A site made largely of beta strands poses a double chemical problem: its backbone amides and carbonyls need hydrogen-bonding partners, while its nonpolar side chains need cover from water. The target here, a bacterial polymer-forming cytoskeletal protein, offered such a site to an 81-residue minibinder.

Target sequence: MSRIDSSSPRTAMITDQVEIKGTLAFDGSLEFNGIFEGEIISQGTLTIGSEAVIKAEIQAAKVIIRGKVQGNIIATESVEVCDKAELFGDVQTAKFIVAEAAVFRGRSDPIDGKSAAPEFAPVFRRLTPAPKSR

Starting binder: GRWIPVIRQIFPDAEGGIEVEIRRLSREVTPEGRIREDHVIRITDLESGEVFTIRLTHESNAEIVVRQASPNTVVLEARQQ

Structure prediction before any mutation:
Amino acid sequence: MSRIDSSSPRTAMITDQVEIKGTLAFDGSLEFNGIFEGEIISQGTLTIGSEAVIKAEIQAAKVIIRGKVQGNIIATESVEVCDKAELFGDVQTAKFIVAEAAVFRGRSDPIDGKSAAPEFAPVFRRLTPAPKSR
Amino acid sequence: GRWIPVIRQIFPDAEGGIEVEIRRLSREVTPEGRIREDHVIRITDLESGEVFTIRLTHESNAEIVVRQASPNTVVLEARQQ
């Protein structure tokens, strides 16, 4: 009965229109709905909610963007820019997904140490993820 | 140092629940007159004993409060003071 495969509580942070400037570090899964400037560091999953406005350098395993982000992202597993989300900045990740109605402006590179990703280009609507493990 | 927790709350359920502890590691005034605070938030799954940690350093003059949104979801709310 209590043997649930979900192994961790989920945490959400809401800033209630208050801008937080600083450094946010966490493990596990965190959803952010608010206004943030600074750095975000995690070995887990960051979800940026649809009302969130983020100006930050981000390191995580997975990043799911439903809101607005300006800054560079290093995500060891994946970055997803959902419908109506906006990402301005460079992305380094193993898997990069950009939804049809998303806005992405920046470069993307693979995380695995070999440059198989496209070079810097001003505007991409959708990039093919092409990381391969070695 | 020795710090007193700002918040310590337990959200019990049939399997043990969730404990949230917020500690303020520092509080100082910046040259611009803003409050800079450094917090550690520890979320403990009381059934498994696993601890999840959030570190937040901010200049937002905001109070961090805790509530539970669902049996497996904790909400941290930054409120303007």

At the start, binder strand 4 and the following loop ran along target residues E19 to D27, while strand 6 paired with the stretch from target R10 to I14. All structures and binding effects described here were computed, not measured. Each variant was compared with the reference, meaning the best design up to that point.

The first variant carried L56K, in strand 4, where the leucine had rested against target L24. It was predicted to form a far weaker interaction than the reference, and no reliable binding pose emerged. Lysine probably brought a charge into a nonpolar contact, where shedding its water would be costly.

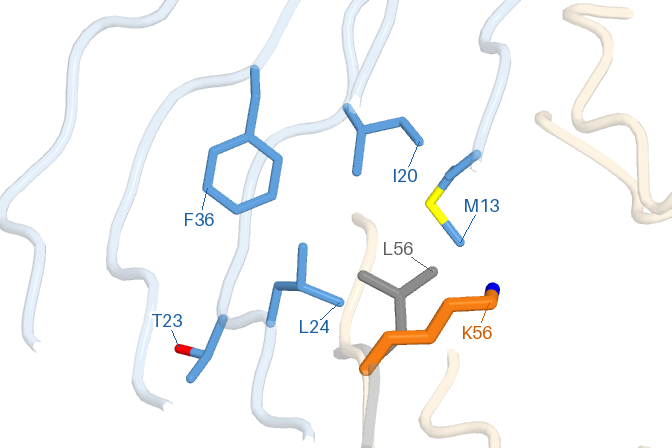
L56K laid onto the earlier pose near target I20, L24 and F36, with the old side chain gray, the new one orange and target residues blue. In every panel, a dashed line is a polar contact in that particular model; some don't hold up in repeat predictions, and the text doesn't count them.

L56Y exchanged the same leucine, the partner of target L24, for an aromatic residue. The prediction classed it as strongly affinity-reducing, again without a dependable pose. A mostly nonpolar side chain was apparently not enough, and the rigid ring may have been too large.

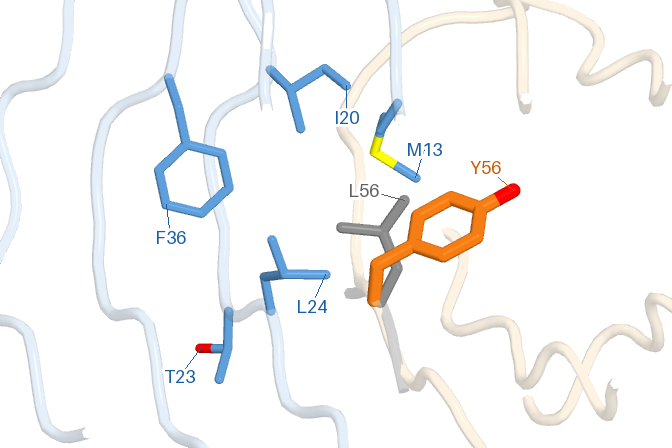
L56Y laid onto the earlier pose, among target M13, I20, L24 and F36.

E59K reversed the charge of a loop residue whose backbone was hydrogen-bonded to that of target K21. With it in place, predicted binding fell steeply, and the binder could not be placed with confidence. Lysine has the same backbone groups, so repulsion from target K21 was a plausible cause.

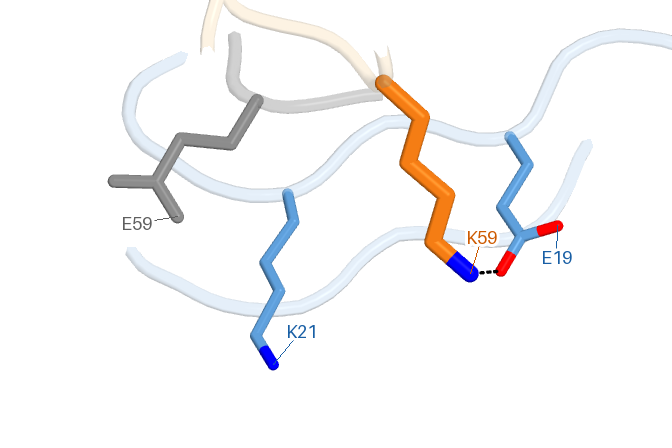
E59K beside target E19 and K21.

T57N altered a strand 4 residue that paired, backbone to backbone, with target T23. The modelled interaction was much weaker, with no convincing pose. Threonine branches at its beta carbon and favors an extended chain, so asparagine may have left the strand less ready to pair.

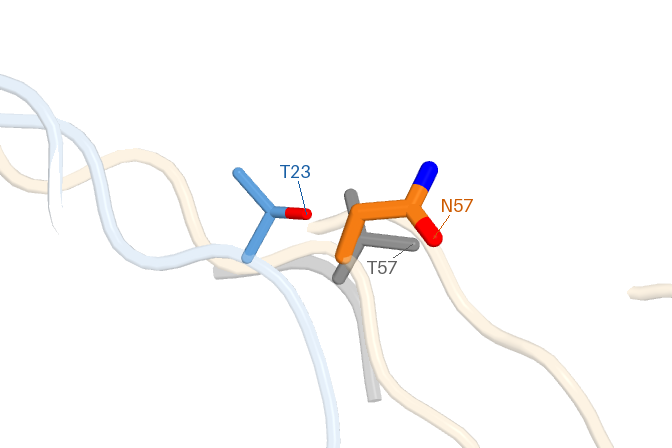
T57N next to target T23.

I4F enlarged a loop residue near the binder's amino terminus that had no consistent contact with the target. It was predicted to enhance affinity and became the reference. F4 made no lasting contact either, while binder L76 lost its packing against target T11, and binder A78 against target T15. These contacts did not explain the gain, which may have arisen indirectly through the binder's fold.

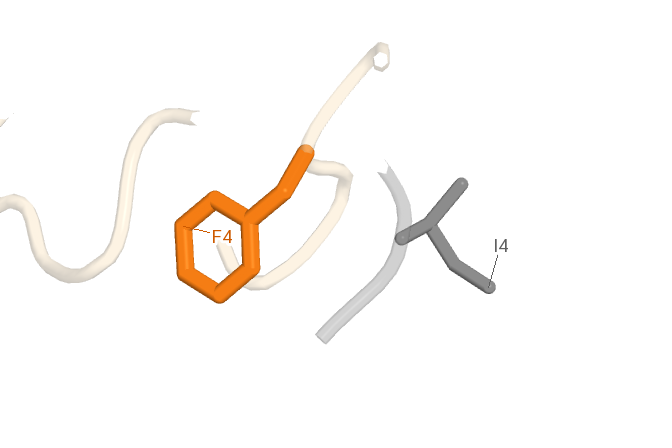
I4F, with the old binder laid onto the new pose and no target residue close enough to draw.

T53E changed a strand 4 residue whose backbone was hydrogen-bonded to target D27. Computed binding dropped sharply, leaving no trustworthy pose. Glutamate gave up threonine's strand-favoring branch and put a negative charge near an aspartate, and either could have contributed.

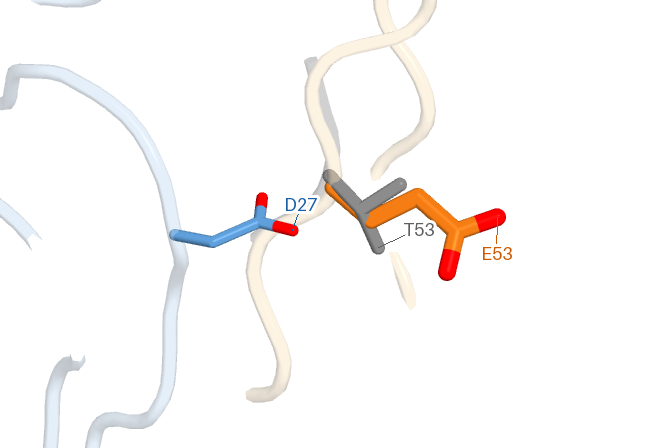
T53E beside target D27.

G17V added a side chain to a binder loop that made no regular target contact at this position. The predicted interaction was far weaker. V17 also stayed clear of the target, yet the binder adopted a different pose. Glycine permits backbone angles that valine resists, so the loop may have been distorted.

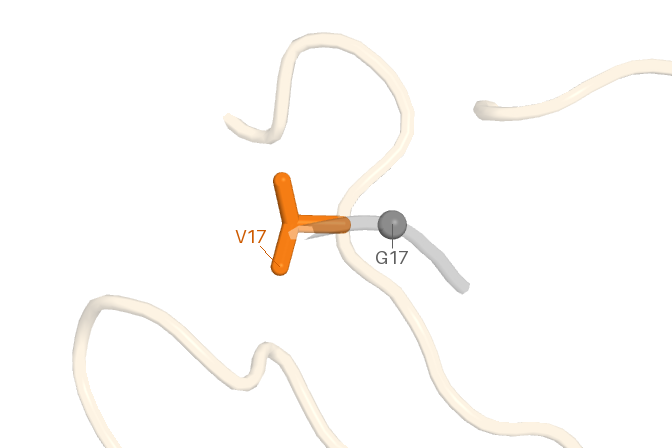
G17V, with no target residue near enough to show.

E15Y/S60T combined two loop replacements. Binder E15 had no persistent contact in the reference, whereas S60 hydrogen-bonded to the backbone of target E19 and K21 and lay against target I20. The pair was computed to be strongly affinity-reducing, and no pose was well supported. Threonine's extra methyl might have crowded this turn, but its effect could not be separated from that of E15Y.

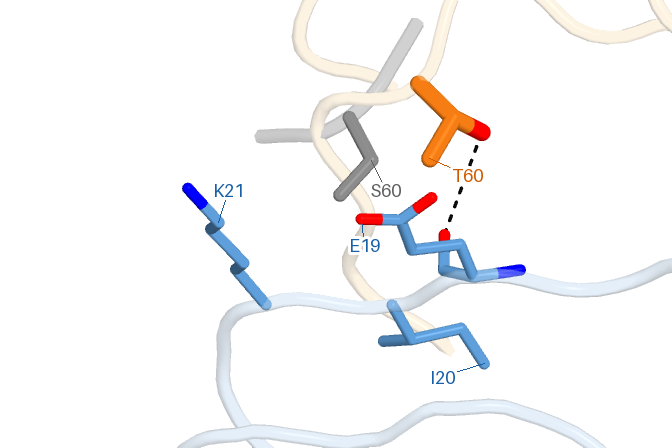
S60T with target E19, I20 and K21.

V74F enlarged a strand 6 residue that, in this reference, paired with the backbone of target T11 and M13. Predicted binding fell, though less drastically. The pose shifted and F74 lost the pairing. Binder F4 reached target D16 and binder V6 met target I20 and F32, while binder S60 and A78 left I20. The ring probably pushed the strand out of position, and the new contacts did not compensate.

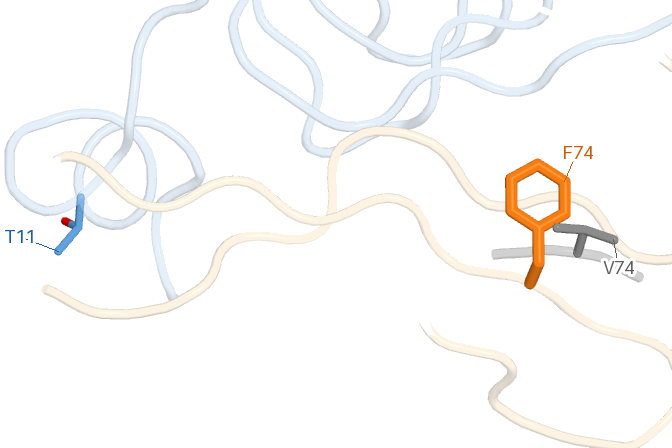
V74F near target T11.

R79G removed a strand 6 side chain that only grazed target V18. The variant was predicted to interact far more weakly and had no reliable pose. So slight a contact hardly explained this, but glycine's flexibility may have frayed the strand.

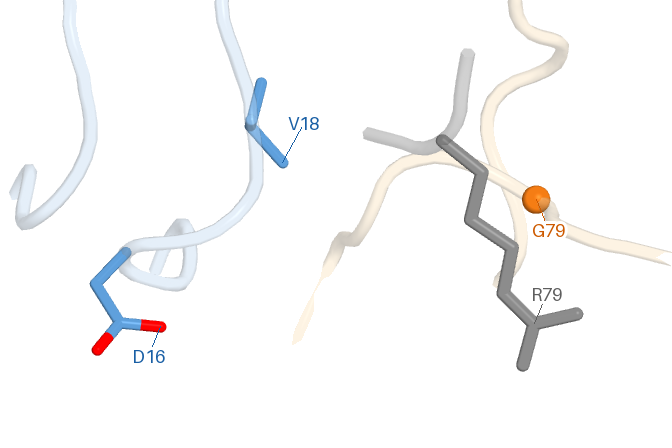
R79G near target D16 and V18.

E15K/L56G replaced both the binder's glutamate without a steady contact and the leucine that now packed against target I20 as well as L24. The prediction marked the pair as strongly affinity-reducing and gave no credible pose. Glycine would leave those nonpolar residues uncovered, although E15K may also have played a part.

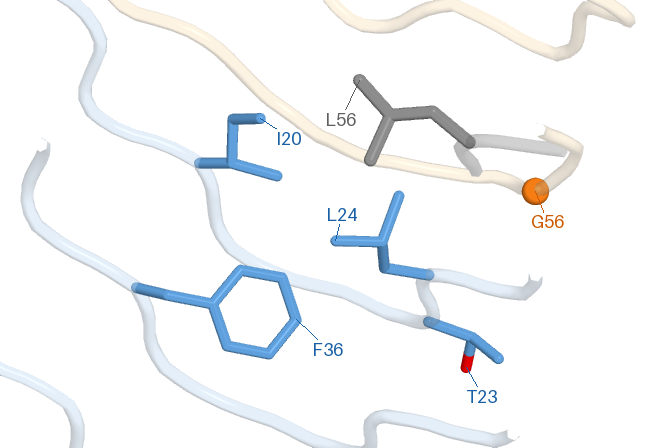
L56G facing target I20, T23, L24 and F36.

F52Y/R55K made two conservative replacements in strand 4, where F52 lay against target P9 and G28 and R55 paired with the backbone of target A25. Modelled binding fell a long way. Both new residues kept those contacts, although binder S60 lost its packing on target I20. The contacts offered little explanation for so large a drop, and neither replacement could be singled out.

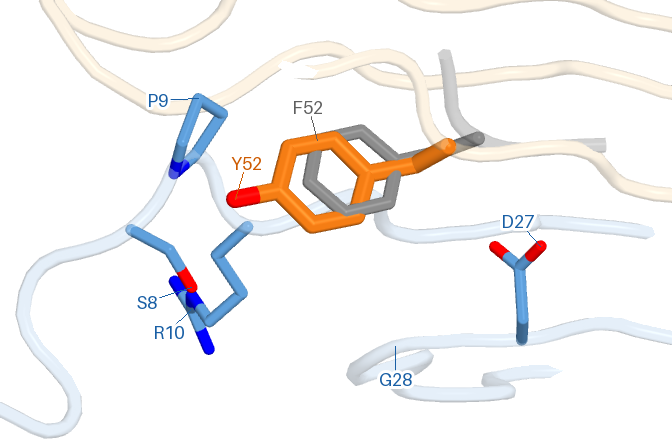
F52Y among target P9, R10, D27 and G28.

L56M put a flexible nonpolar chain in place of the leucine that covered target I20 and L24. The computed interaction was much weaker, and the pose was left uncertain. Since methionine is close to leucine in size and hydrophobicity, the results at this position together suggested a need for leucine's compact, branched shape.

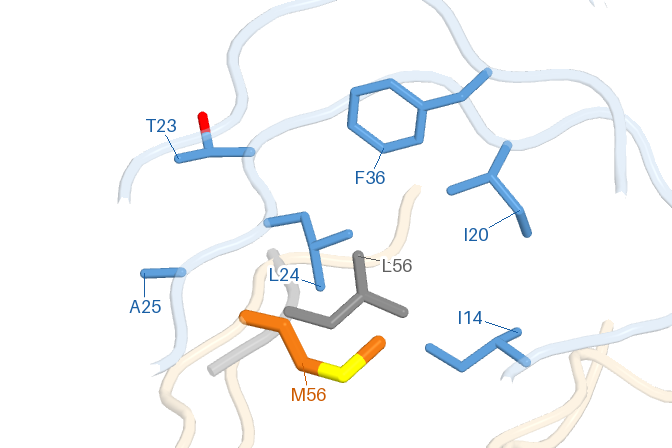
L56M laid onto the earlier pose, near target I14, I20, L24 and F36.

F52Q/E59Y replaced the phenylalanine that touched target P9 and G28, along with the glutamate paired with target K21. The combination was predicted to enhance affinity and was carried forward as the reference. Q52 hydrogen-bonded to the backbone of target D27 and S29, and Y59 retained the K21 pairing. Binder N72 gained a backbone bond to target T11 and binder E77 packed against target T15 and Q17, while S60 lost its packing on I20. Glutamine's amide plausibly suited the loop's exposed backbone, but neither replacement was tested alone. Position 59 evidently did not need a negative charge in this setting.

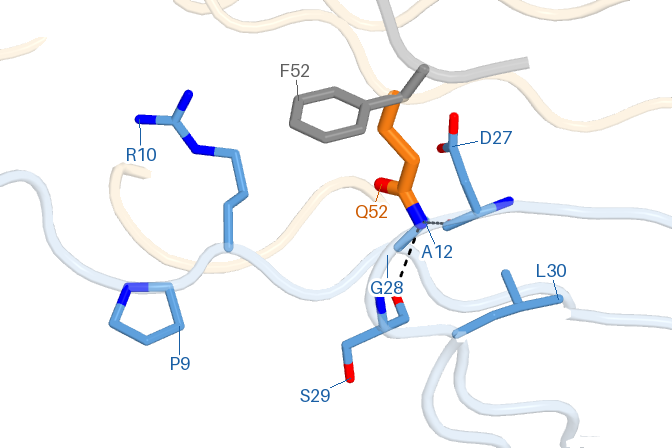
F52Q with target P9, D27, G28 and S29.

T73Y/L76R changed strand 6, where T73 only brushed target T11 and M13, and L76 paired with the backbone of target M13 and T15 while packing on I14. Predicted binding fell heavily, and no secure pose was found. Arginine may have been ill suited to this nonpolar contact, though tyrosine could also have disturbed the strand.

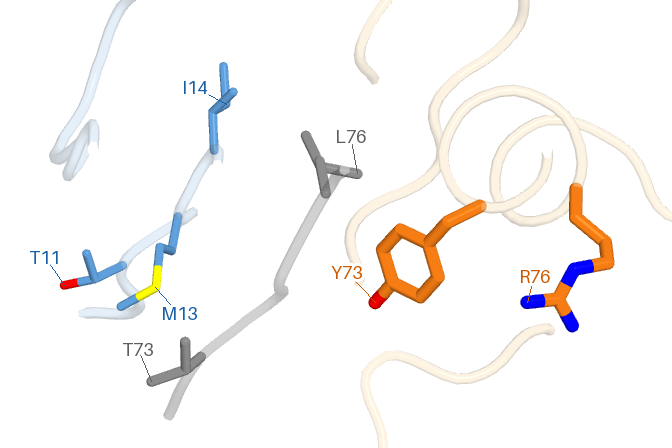
T73Y/L76R laid onto the earlier pose, beside target T11, M13 and I14.

V51Y replaced a strand 4 valine that made only glancing contact with target D27. The variant was predicted to form a stronger interaction and became the reference. Y51 touched D27 just as lightly, so direct contacts did not account for the improvement.

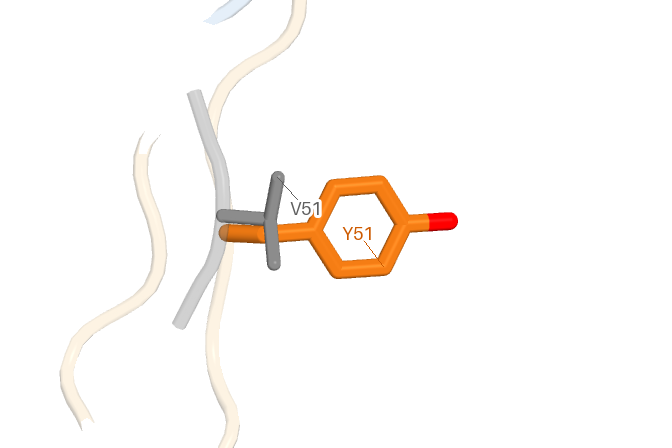
V51Y, with no target residue within drawing range.

Q9I made a strand 1 residue nonpolar where the glutamine had no stable target contact. It was computed to be strongly affinity-reducing. I9 packed against target L30, but the binder sat in a different pose. The added hydrophobic surface may have favored a poorer arrangement, a reminder that a new contact need not be a gain.

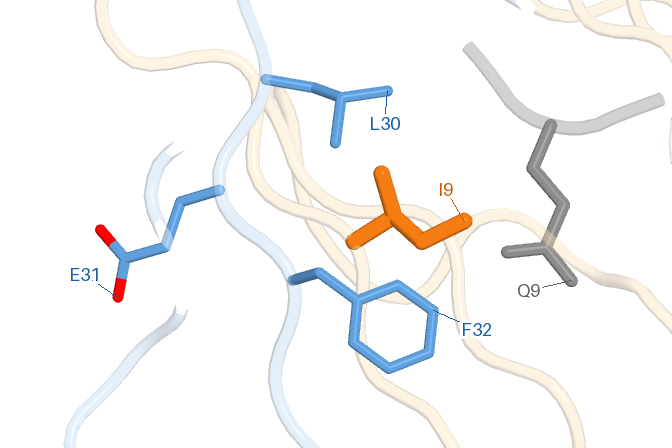
Q9I near target L30, E31 and F32, with the old binder laid onto the new pose.

L76Y enlarged the strand 6 leucine, which in this reference paired with the backbone of target A12 and I14 and rested on M13. Predicted binding fell sharply. Y76 kept all these contacts and also reached target T11, so the contacts did not explain the loss. The bulkier, more polar side chain may simply have fitted less well.

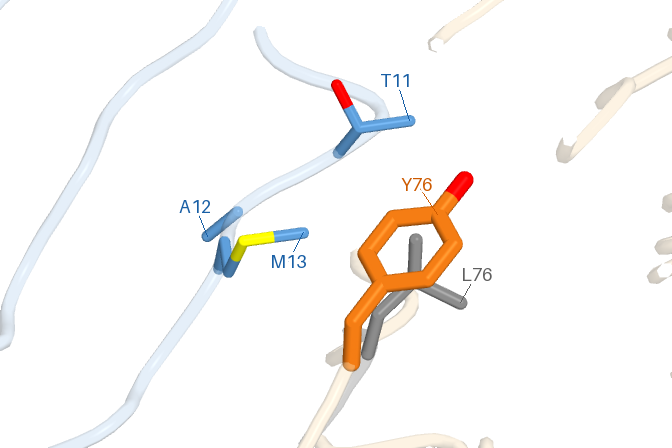
L76Y alongside target T11, A12 and M13.

T53N exchanged the threonine bonded to target D27 for another neutral polar residue. The modelled interaction was weaker than that of the reference, although N53 preserved the hydrogen bonds. Both replacements tried here removed the beta branch, suggesting that threonine helped shape the strand, with glutamate's charge perhaps explaining its larger penalty.

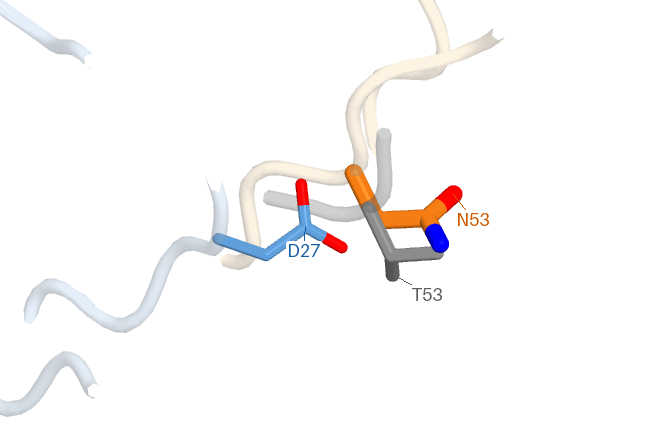
T53N next to target D27.

The best design overall carried I4F/V51Y/F52Q/E59Y. It was predicted to bind far better than the starting binder, with a confidently modelled interface.

Final binder: GRWFPVIRQIFPDAEGGIEVEIRRLSREVTPEGRIREDHVIRITDLESGEYQTIRLTHYSNAEIVVRQASPNTVVLEARQQ

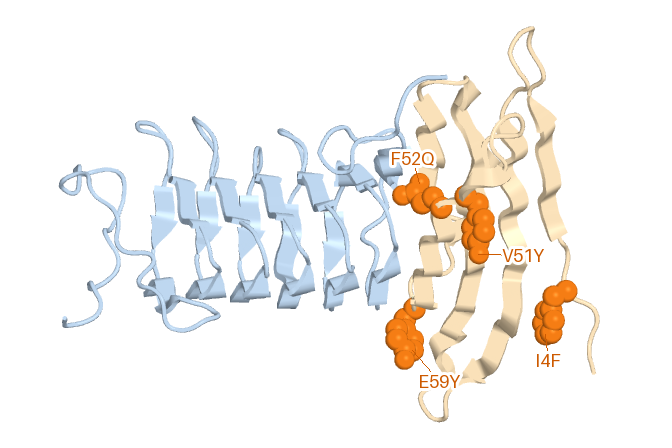
The whole final complex, with the target pale blue, the binder pale orange and side chains that differ from the start as orange spheres.

For this target, the predictions favored backbone pairing along two stretches. Binder T53, R55, T57 and Y59 paired with target D27, A25, T23 and K21, while binder V74, L76 and A78 ran along target R10 to D16, although that alignment varied among references. Beta-branched residues were preferred at binder positions 53, 57 and 74.

Between these strands, the models favored aliphatic side chains: leucine at 56 over target I20 and L24, leucine at 76 against target M13, and the untested I43 and I54 against target T11 and F26. At the ends, glutamine at 52 and serine at 60 supplied hydrogen bonds to the target's loop backbone, though neither was varied alone. Phenylalanine at 4 and tyrosine at 51 improved predicted binding with little or no direct contact.

The predictions argued against charge or altered shape at 56, aromatic bulk at 74 and 76, and introducing like charges beside target K21 or D27. They also disfavored replacing G17 with valine, R79 with glycine or Q9 with isoleucine, even though these positions scarcely met the target.